# Side-chain replacements in a minibinder against a putative Bacteroidota endonuclease

An exposed strand edge presents a mixed chemical problem. Its backbone offers hydrogen bonds that demand precise geometry, while the side chains around it offer nonpolar surface interrupted by polar and charged groups. A binder has to cover that surface without stranding the polar groups away from water. The site considered here, on a putative endonuclease from Bacteroidota, is such an edge flanked by helices, and its partner is a minibinder of 93 residues.

Target sequence: MKYFTYLLYSEAFDTFYKGQTNNVLERLHRHNSGREKATARYRPWKLVWFTEKKSRPEAMALERKLKNLSKERTKEFIVKYSKGAGSDV

Starting binder sequence: QNVFRNSVVIVEIKGLSKEEVKERIKEVLKKFEVEMKSLLEDDGKYWLYYMPKSSSDELDKKIAESFKEKFGVKEVEVQKSYGLKDSSVLDNL

Predicted complex (target, then binder):
Amino acid sequence: MKYFTYLLYSEAFDTFYKGQTNNVLERLHRHNSGREKATARYRPWKLVWFTEKKSRPEAMALERKLKNLSKERTKEFIVKYSKGAGSDV
Amino acid sequence: QNVFRNSVVIVEIKGLSKEEVKERIKEVLKKFEVEMKSLLEDDGKYWLYYMPKSSSDELDKKIAESFKEKFGVKEVEVQKSYGLKDSSVLDNL
């Protein structure tokens, strides 16, 4: 079984959602279908970042760390671990 | 090197069976040497996840235009996302 930590971004509301799942595409769809109460009012959501962890506890630990970041630090995290990580893109 | 990029294509396609849509998607992706990673369908709306070996905005644009042509649709949305191949670098976050 695969374990993912992921970040969604709502451009309309300039806000993030941070979560853990076994299937990022299925979860993105659920958020955008309005079936998740906490996120329905911020639709549409875009999947902007995710990574695999070897276990659910490890994916949940990263999720907790990301939830502790402010909006601006979340944006900085995404920049750092998208285009700038390793500089060898 | 440690960063991957992937794409989610979202498109509404009417008048074709799920099987016909899937085969045409495979045909499009094969032209670009891209593997389909996942496909979801909900009431004619398709969510396609792919992760090319060498990803770019230009490749995504070409794939989106090929979907428009293949399916005769006006609107194809592409969302890109990133992640780490080895996430252990985040252990000290």

All structures and outcomes below reflect how a predictive model sees the interface, and none comes from an experiment.

In the starting complex, the binder's fourth strand pairs with the target backbone at V48 and F50. Its other strands face the target helix bearing L25, L28 and H29, and its C-terminal loop reaches target W49, L62, F77 and Y81. Each design is made from, and compared with, the current lead, which is initially the starting binder.

## 1. S81L/S88W

Binder S81, in the fourth strand, lies against target L47 and V48, while binder S88, in the terminal loop, only grazes target K53. With leucine and tryptophan in their places, the design is predicted to bind far worse. No reliable arrangement of the complex emerges. Added bulk could be responsible, but its effects at the two positions cannot be separated.

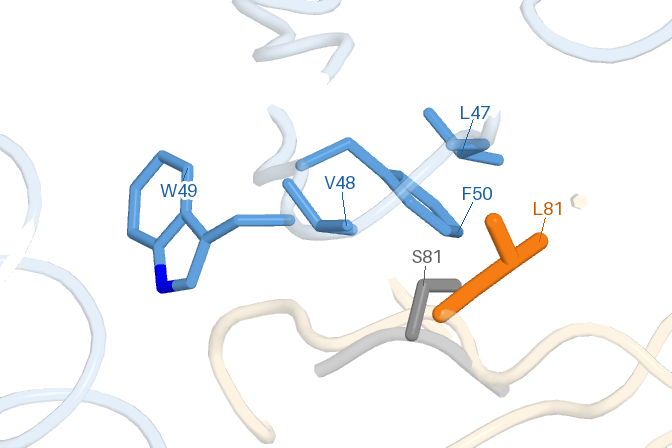
S81L, laid onto the earlier design's pose beside target L47, V48, W49 and F50, with the old side chain gray, the new one orange and target residues blue. Each close-up shows one of several predicted models, with close polar atoms joined by dashes; the text counts only contacts that most of the models share.

## 2. D42P

Proline replaces binder D42, a second-strand residue that touches target H29 and hydrogen bonds to it. The modelled interaction gets weaker. P42 still meets the histidine, but without the hydrogen bond. Contacts also shift elsewhere: binder Y49 reaches target V24, for example, and binder F4 leaves target F50. The missing bond is a plausible cause, as is proline's generally poor fit in a strand.

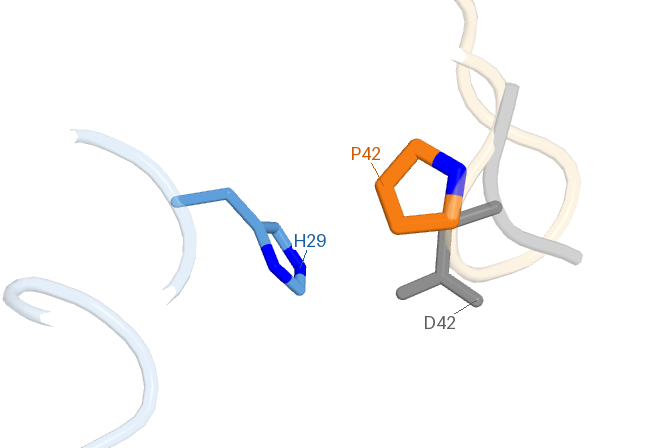
D42P beside target H29, with the old binder laid onto the new pose.

## 3. Q79D/L90V

This design shortens binder Q79, which rests on target K46 from the fourth strand, and binder L90, a loop residue nestled among target W49, L62, F77 and Y81. The calculation strongly disfavors the pair and cannot place the binder with any certainty. Valine may be too short for that largely aromatic pocket, although the aspartate could also contribute.

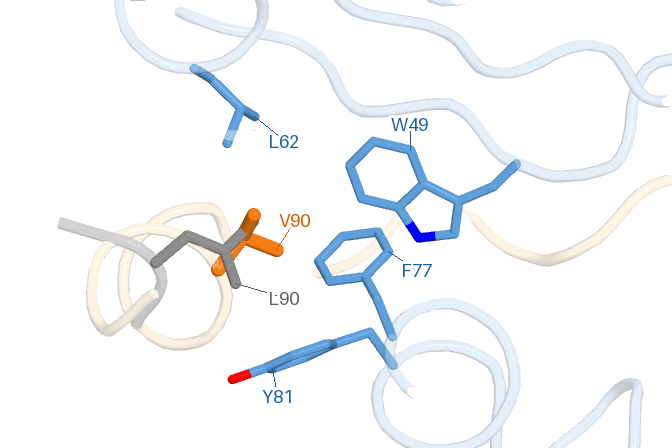
L90V among target W49, L62, F77 and Y81.

## 4. K80F/Y82S

Both replacements fall in the binder's fourth strand. K80 has only glancing contact with target L47 and V48, whereas Y82 pairs its backbone with target V48 and F50 and leans on target S82. The design is predicted to bind worse.

The phenylalanine remains as peripheral as the lysine. The new serine keeps the backbone pairing and adds a hydrogen bond to target S82, so the contacts do not explain the decline. Loss of the tyrosine's broad surface is one possibility.

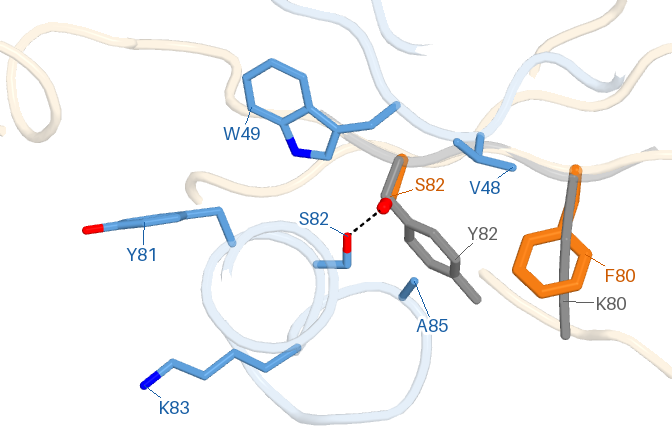
Y82S and K80F with target V48, W49, Y81, S82, K83 and A85.

## 5. G83S/L84D

Further along the same strand, binder G83 brushes target W49, F50 and Y81. Binder L84 sits against target W49 and Y81, its backbone bonded to target T51. Introducing serine and aspartate makes the modelled interaction much weaker.

The serine contacts target F50. The aspartate keeps the backbone bond and adds hydrogen bonds to target T51 and Y81, but gives up target W49. These bonds may not repay the cost of drawing a carboxylate out of water, though the serine could share the blame.

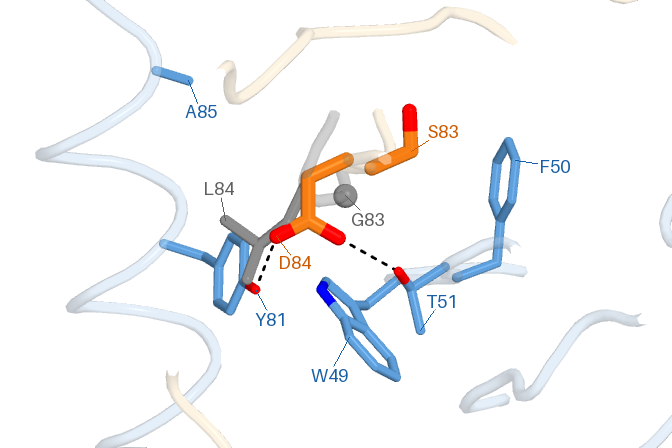
L84D and G83S with target W49, F50, T51, Y81 and A85.

## 6. G83L

Here binder G83, in light contact with target W49, F50 and Y81, is replaced on its own. Leucine is heavily disfavored, and no dependable complex is obtained. Together with the serine-containing design, this suggests that the position has little room for a side chain, or needs the backbone freedom peculiar to glycine.

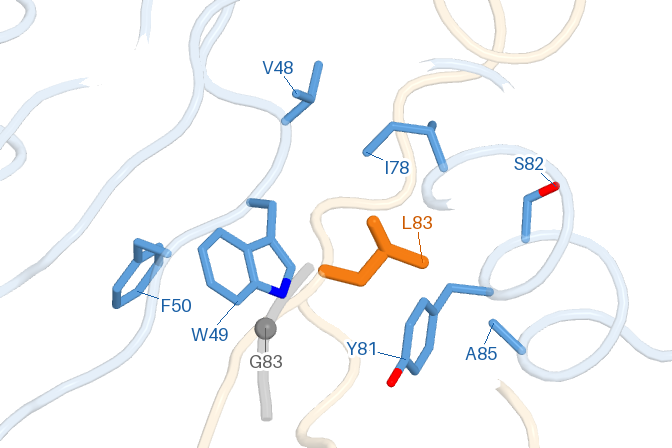
G83L with target V48, W49, F50, I78, Y81, S82 and A85.

## 7. L84G/L93Q

Two binder leucines change together: L84, against target W49 and Y81, and the terminal L93, against target K65 and F77. Predicted binding is far worse, with the binder's position left unresolved. Glycine removes a side chain and glutamine makes one polar, so reduced nonpolar cover of the target's aromatic rings is a likely cause. The share due to each is unknown.

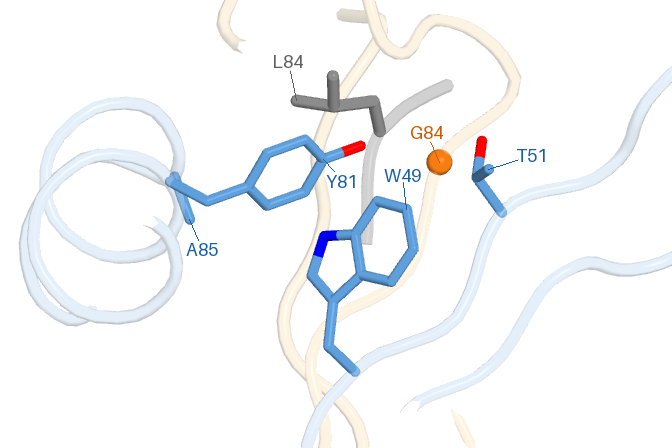
L84G with target W49, T51, Y81 and A85.

## 8. Y82N

Asparagine replaces binder Y82, which pairs with the backbone of target V48 and F50 and touches target S82. The modelled interaction becomes much weaker, and no trustworthy contacts can be read. Serine and asparagine both remove the ring, but asparagine is also a poor strand former, which might explain why the pairing survives in the serine design and is not established here.

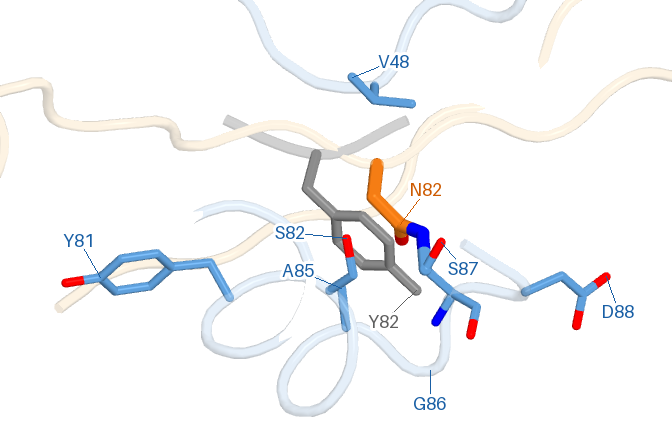
Y82N with target V48, Y81, S82, A85, G86, S87 and D88.

## 9. S88E

Binder S88, the loop residue that skims target K53, becomes glutamate. This single replacement is strongly disfavored by the calculation, which finds no convincing binding arrangement. An acid near a lysine might seem helpful, and the serine's slight contact does not explain the result. A small residue may suit the shape of the loop, an inference also compatible with the earlier design containing S88W.

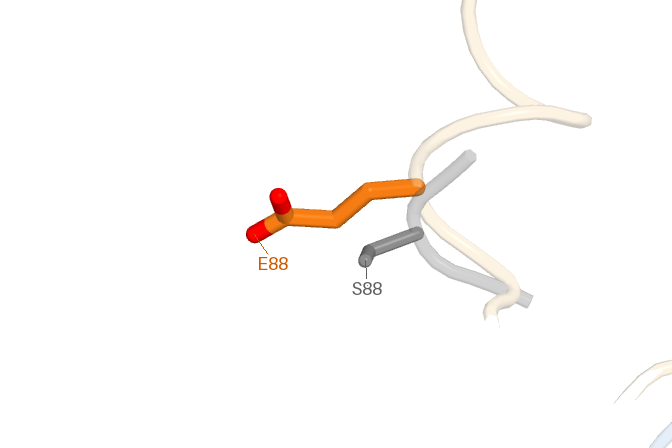
S88E, with no target residue close enough to be drawn.

## 10. W47Y

Binder W47 projects from the third strand onto the target helix, touching L25, L28, H29 and N32. With tyrosine there, the design is predicted to bind better, and it becomes the current lead.

Y47 retains target L25, L28 and H29, releases N32 and forms a hydrogen bond to H29. Elsewhere, binder S81 gains hydrogen bonds to the backbone of target L47 and W49 and contact with target F50, while binder F4 and V8 lose contacts. Tyrosine probably suits this helix by offering a ring to the leucines and a hydroxyl to the histidine.

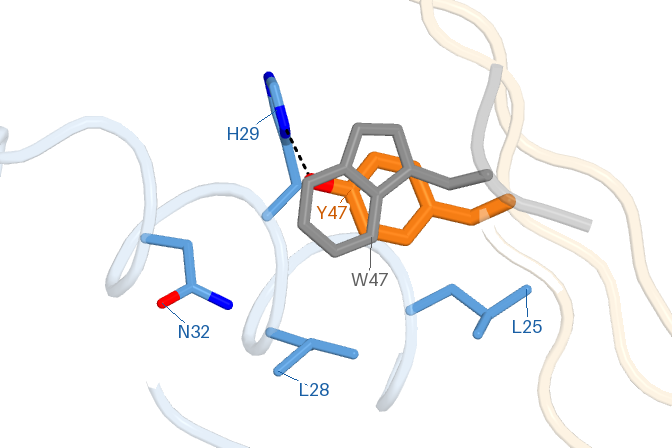
W47Y with target L25, L28, H29 and N32.

## 11. Q1Y

On the lead carrying W47Y, tyrosine replaces the binder's first residue, a glutamine with no lasting target contact. The modelled interaction weakens sharply. Y1 does reach target K80 and Y81, which leaves the loss unexplained by its contacts. Touching more of the target does not by itself improve a prediction.

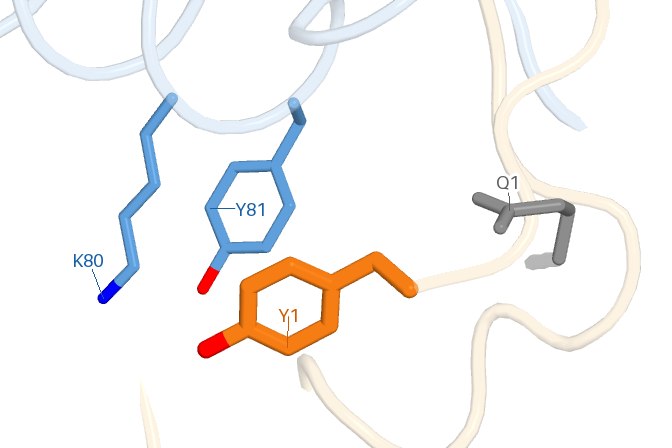
Q1Y with target K80 and Y81, the old binder laid onto the new pose.

## 12. Y47H/E77F

Binder Y47, which covers target L25 and L28 and bonds to target H29, becomes histidine. Binder E77, a fourth-strand residue without a steady partner on the target, becomes phenylalanine. The combination is predicted to bind far worse and yields no well-defined complex. Histidine is smaller and more polar than tyrosine or tryptophan and may cover the leucines poorly, but an effect of E77F cannot be excluded.

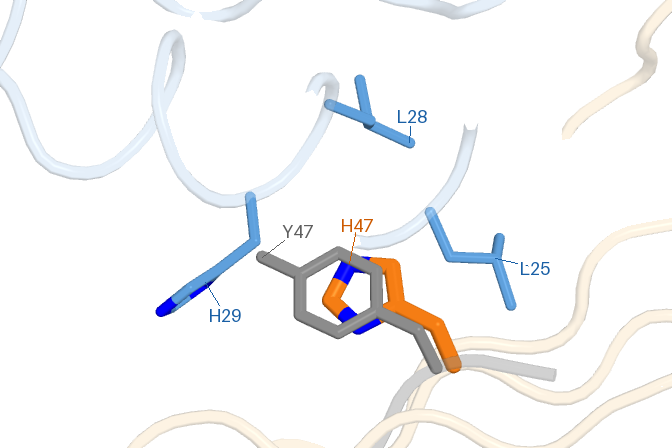
Y47H, laid onto the earlier design's pose, with target L25, L28 and H29.

## 13. Q79M/S81N

In the current lead, binder Q79 touches target K46 and bonds to the backbone of target L47. Binder S81 bonds to the backbone of target L47 and W49 and contacts target L47, V48 and F50. Replacing them with methionine and asparagine is disfavored by a wide margin, and the binder's placement becomes uncertain. Methionine cannot reproduce the hydrogen bonding of an amide, and asparagine may fit the paired strand badly. Either could matter.

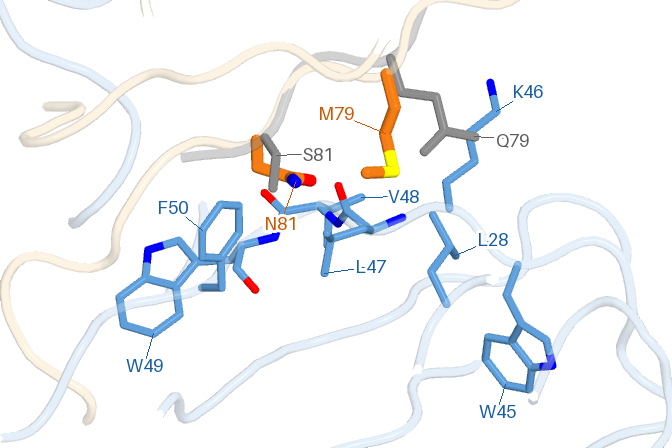
S81N and Q79M, laid onto the earlier design's pose, with target L28, W45, K46, L47, V48, W49 and F50.

## 14. V3Y

Binder V3, in the first strand, rests against target Y81 and S82. Enlarging it to tyrosine makes predicted binding much worse, and the chains settle into no credible arrangement. The ring may simply be too large for a space that accommodates valine.

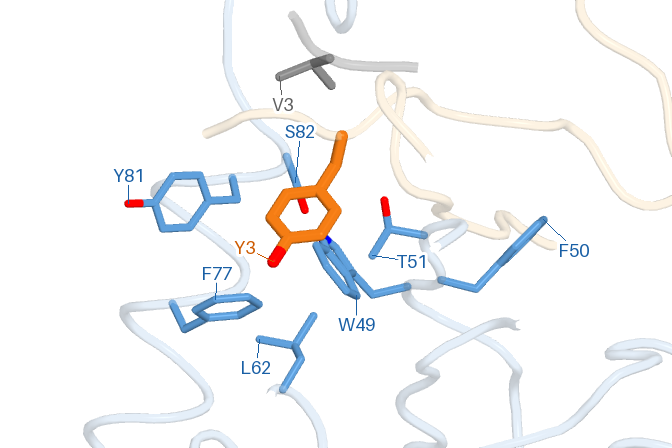
V3Y, laid onto the earlier design's pose, with target W49, F50, T51, L62, F77, Y81 and S82.

## 15. L90S

Serine replaces binder L90 in the pocket formed by target W49, L62, F77 and Y81. The modelled interaction is far weaker, with no reliable geometry to inspect. This design isolates position 90. Like the earlier one containing valine, it fits the idea that the pocket needs a nonpolar side chain with the reach of leucine.

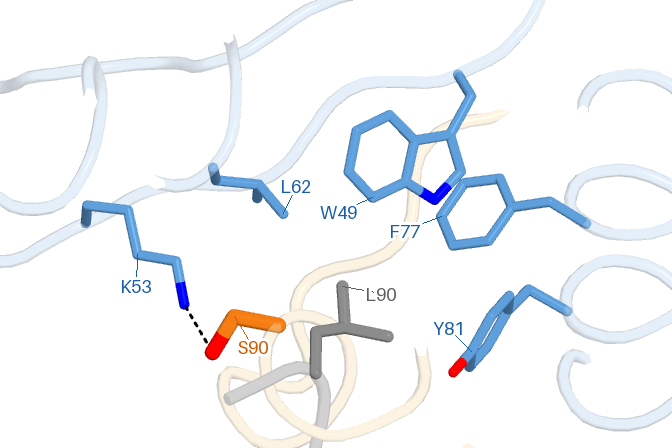
L90S with target W49, K53, L62, F77 and Y81.

## 16. V3T/S88Q

Binder V3, against target Y81 and S82, becomes threonine, and binder S88, at the fringe of target K53, becomes glutamine. The calculation strongly disfavors the result and leaves the binding mode undetermined. Threonine preserves valine's shape while adding polarity, which may be costly. However, every design that enlarges binder S88 fares badly, so the glutamine could suffice.

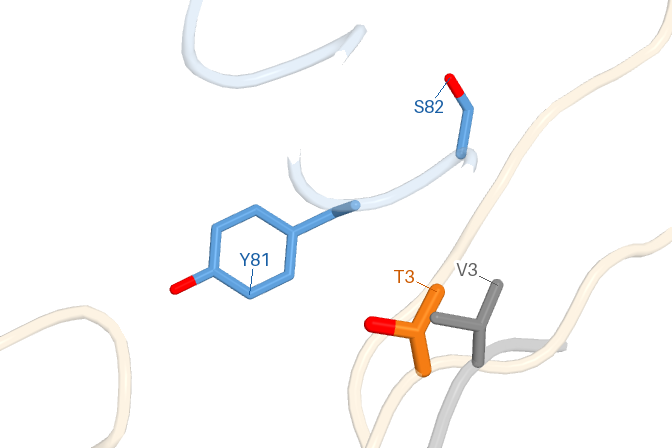
V3T with target Y81 and S82.

## 17. S54N/S81V

Asparagine replaces binder S54, a loop residue with no persistent target contact. Valine replaces binder S81, which touches target L47, V48 and F50 and bonds to the target backbone. The design is predicted to bind far better and becomes the current lead.

N54 likewise finds no steady partner. V81 gives up the serine's hydrogen bonds and lies against target L47 and F50. Binder F4 and V8 regain target F50 and L25, respectively, the backbone of binder L93 bonds to target K65, and binder N6 leaves target F50.

Compact, nonpolar and branched near the backbone, valine favors strands and may fit where leucine or asparagine would not. Its location makes it the likelier contributor, but no design separates it from S54N.

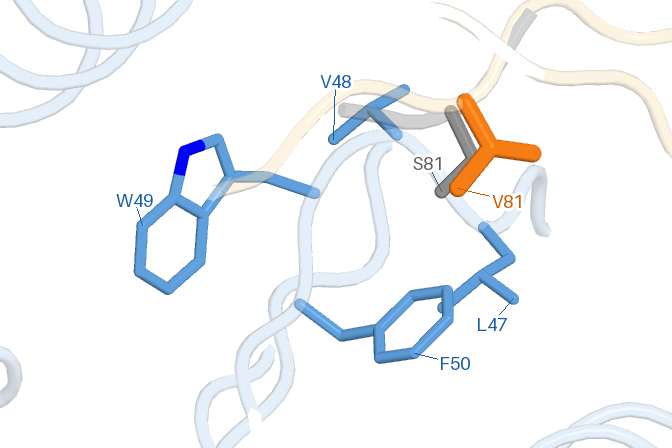
S81V with target L47, V48, W49 and F50.

## The final design and the preferences of the site

The best design overall is W47Y/S54N/S81V. It is predicted to bind far better than the starting binder, with a well-defined modelled interface.

Final binder sequence: QNVFRNSVVIVEIKGLSKEEVKERIKEVLKKFEVEMKSLLEDDGKYYLYYMPKNSSDELDKKIAESFKEKFGVKEVEVQKVYGLKDSSVLDNL

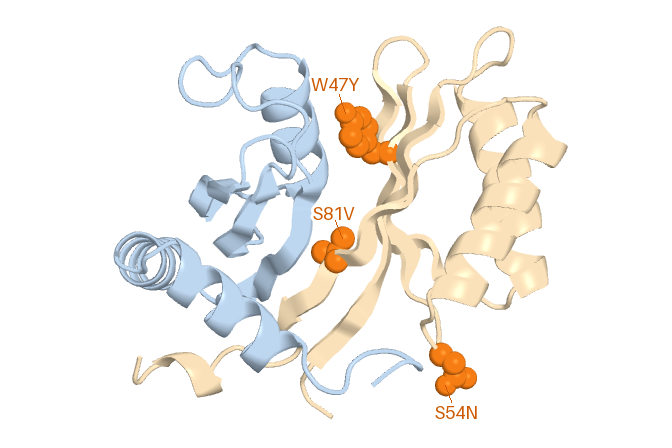
The whole final complex, with the target pale blue, the binder pale orange and the side chains that differ from the start as orange spheres.

The predictions favor a binder strand paired with target V48 and F50, carrying compact valine at binder position 81, aromatic tyrosine at 82, glycine at 83 and nonpolar leucine at 84. The evidence for positions 81 and 84 comes only from paired replacements. On one flank, the target helix is best served by a ring with a hydroxyl at binder position 47, with binder D42 also bonding to target H29. On the other, the calculations favor leucine at binder position 90 in the aromatic pocket, in a loop where binder L93 covers target F77 and binder D91 forms a salt bridge with target K53.

The same predictions argue against added bulk at binder positions 3, 83 and 88, proline at 42, tyrosine at 1, and shorter or more polar substitutes for the leucines that meet the target's aromatic rings. Extra hydrogen bonds alone are a poor guide: the favored designs combine them with close nonpolar fit and side chains suited to a strand.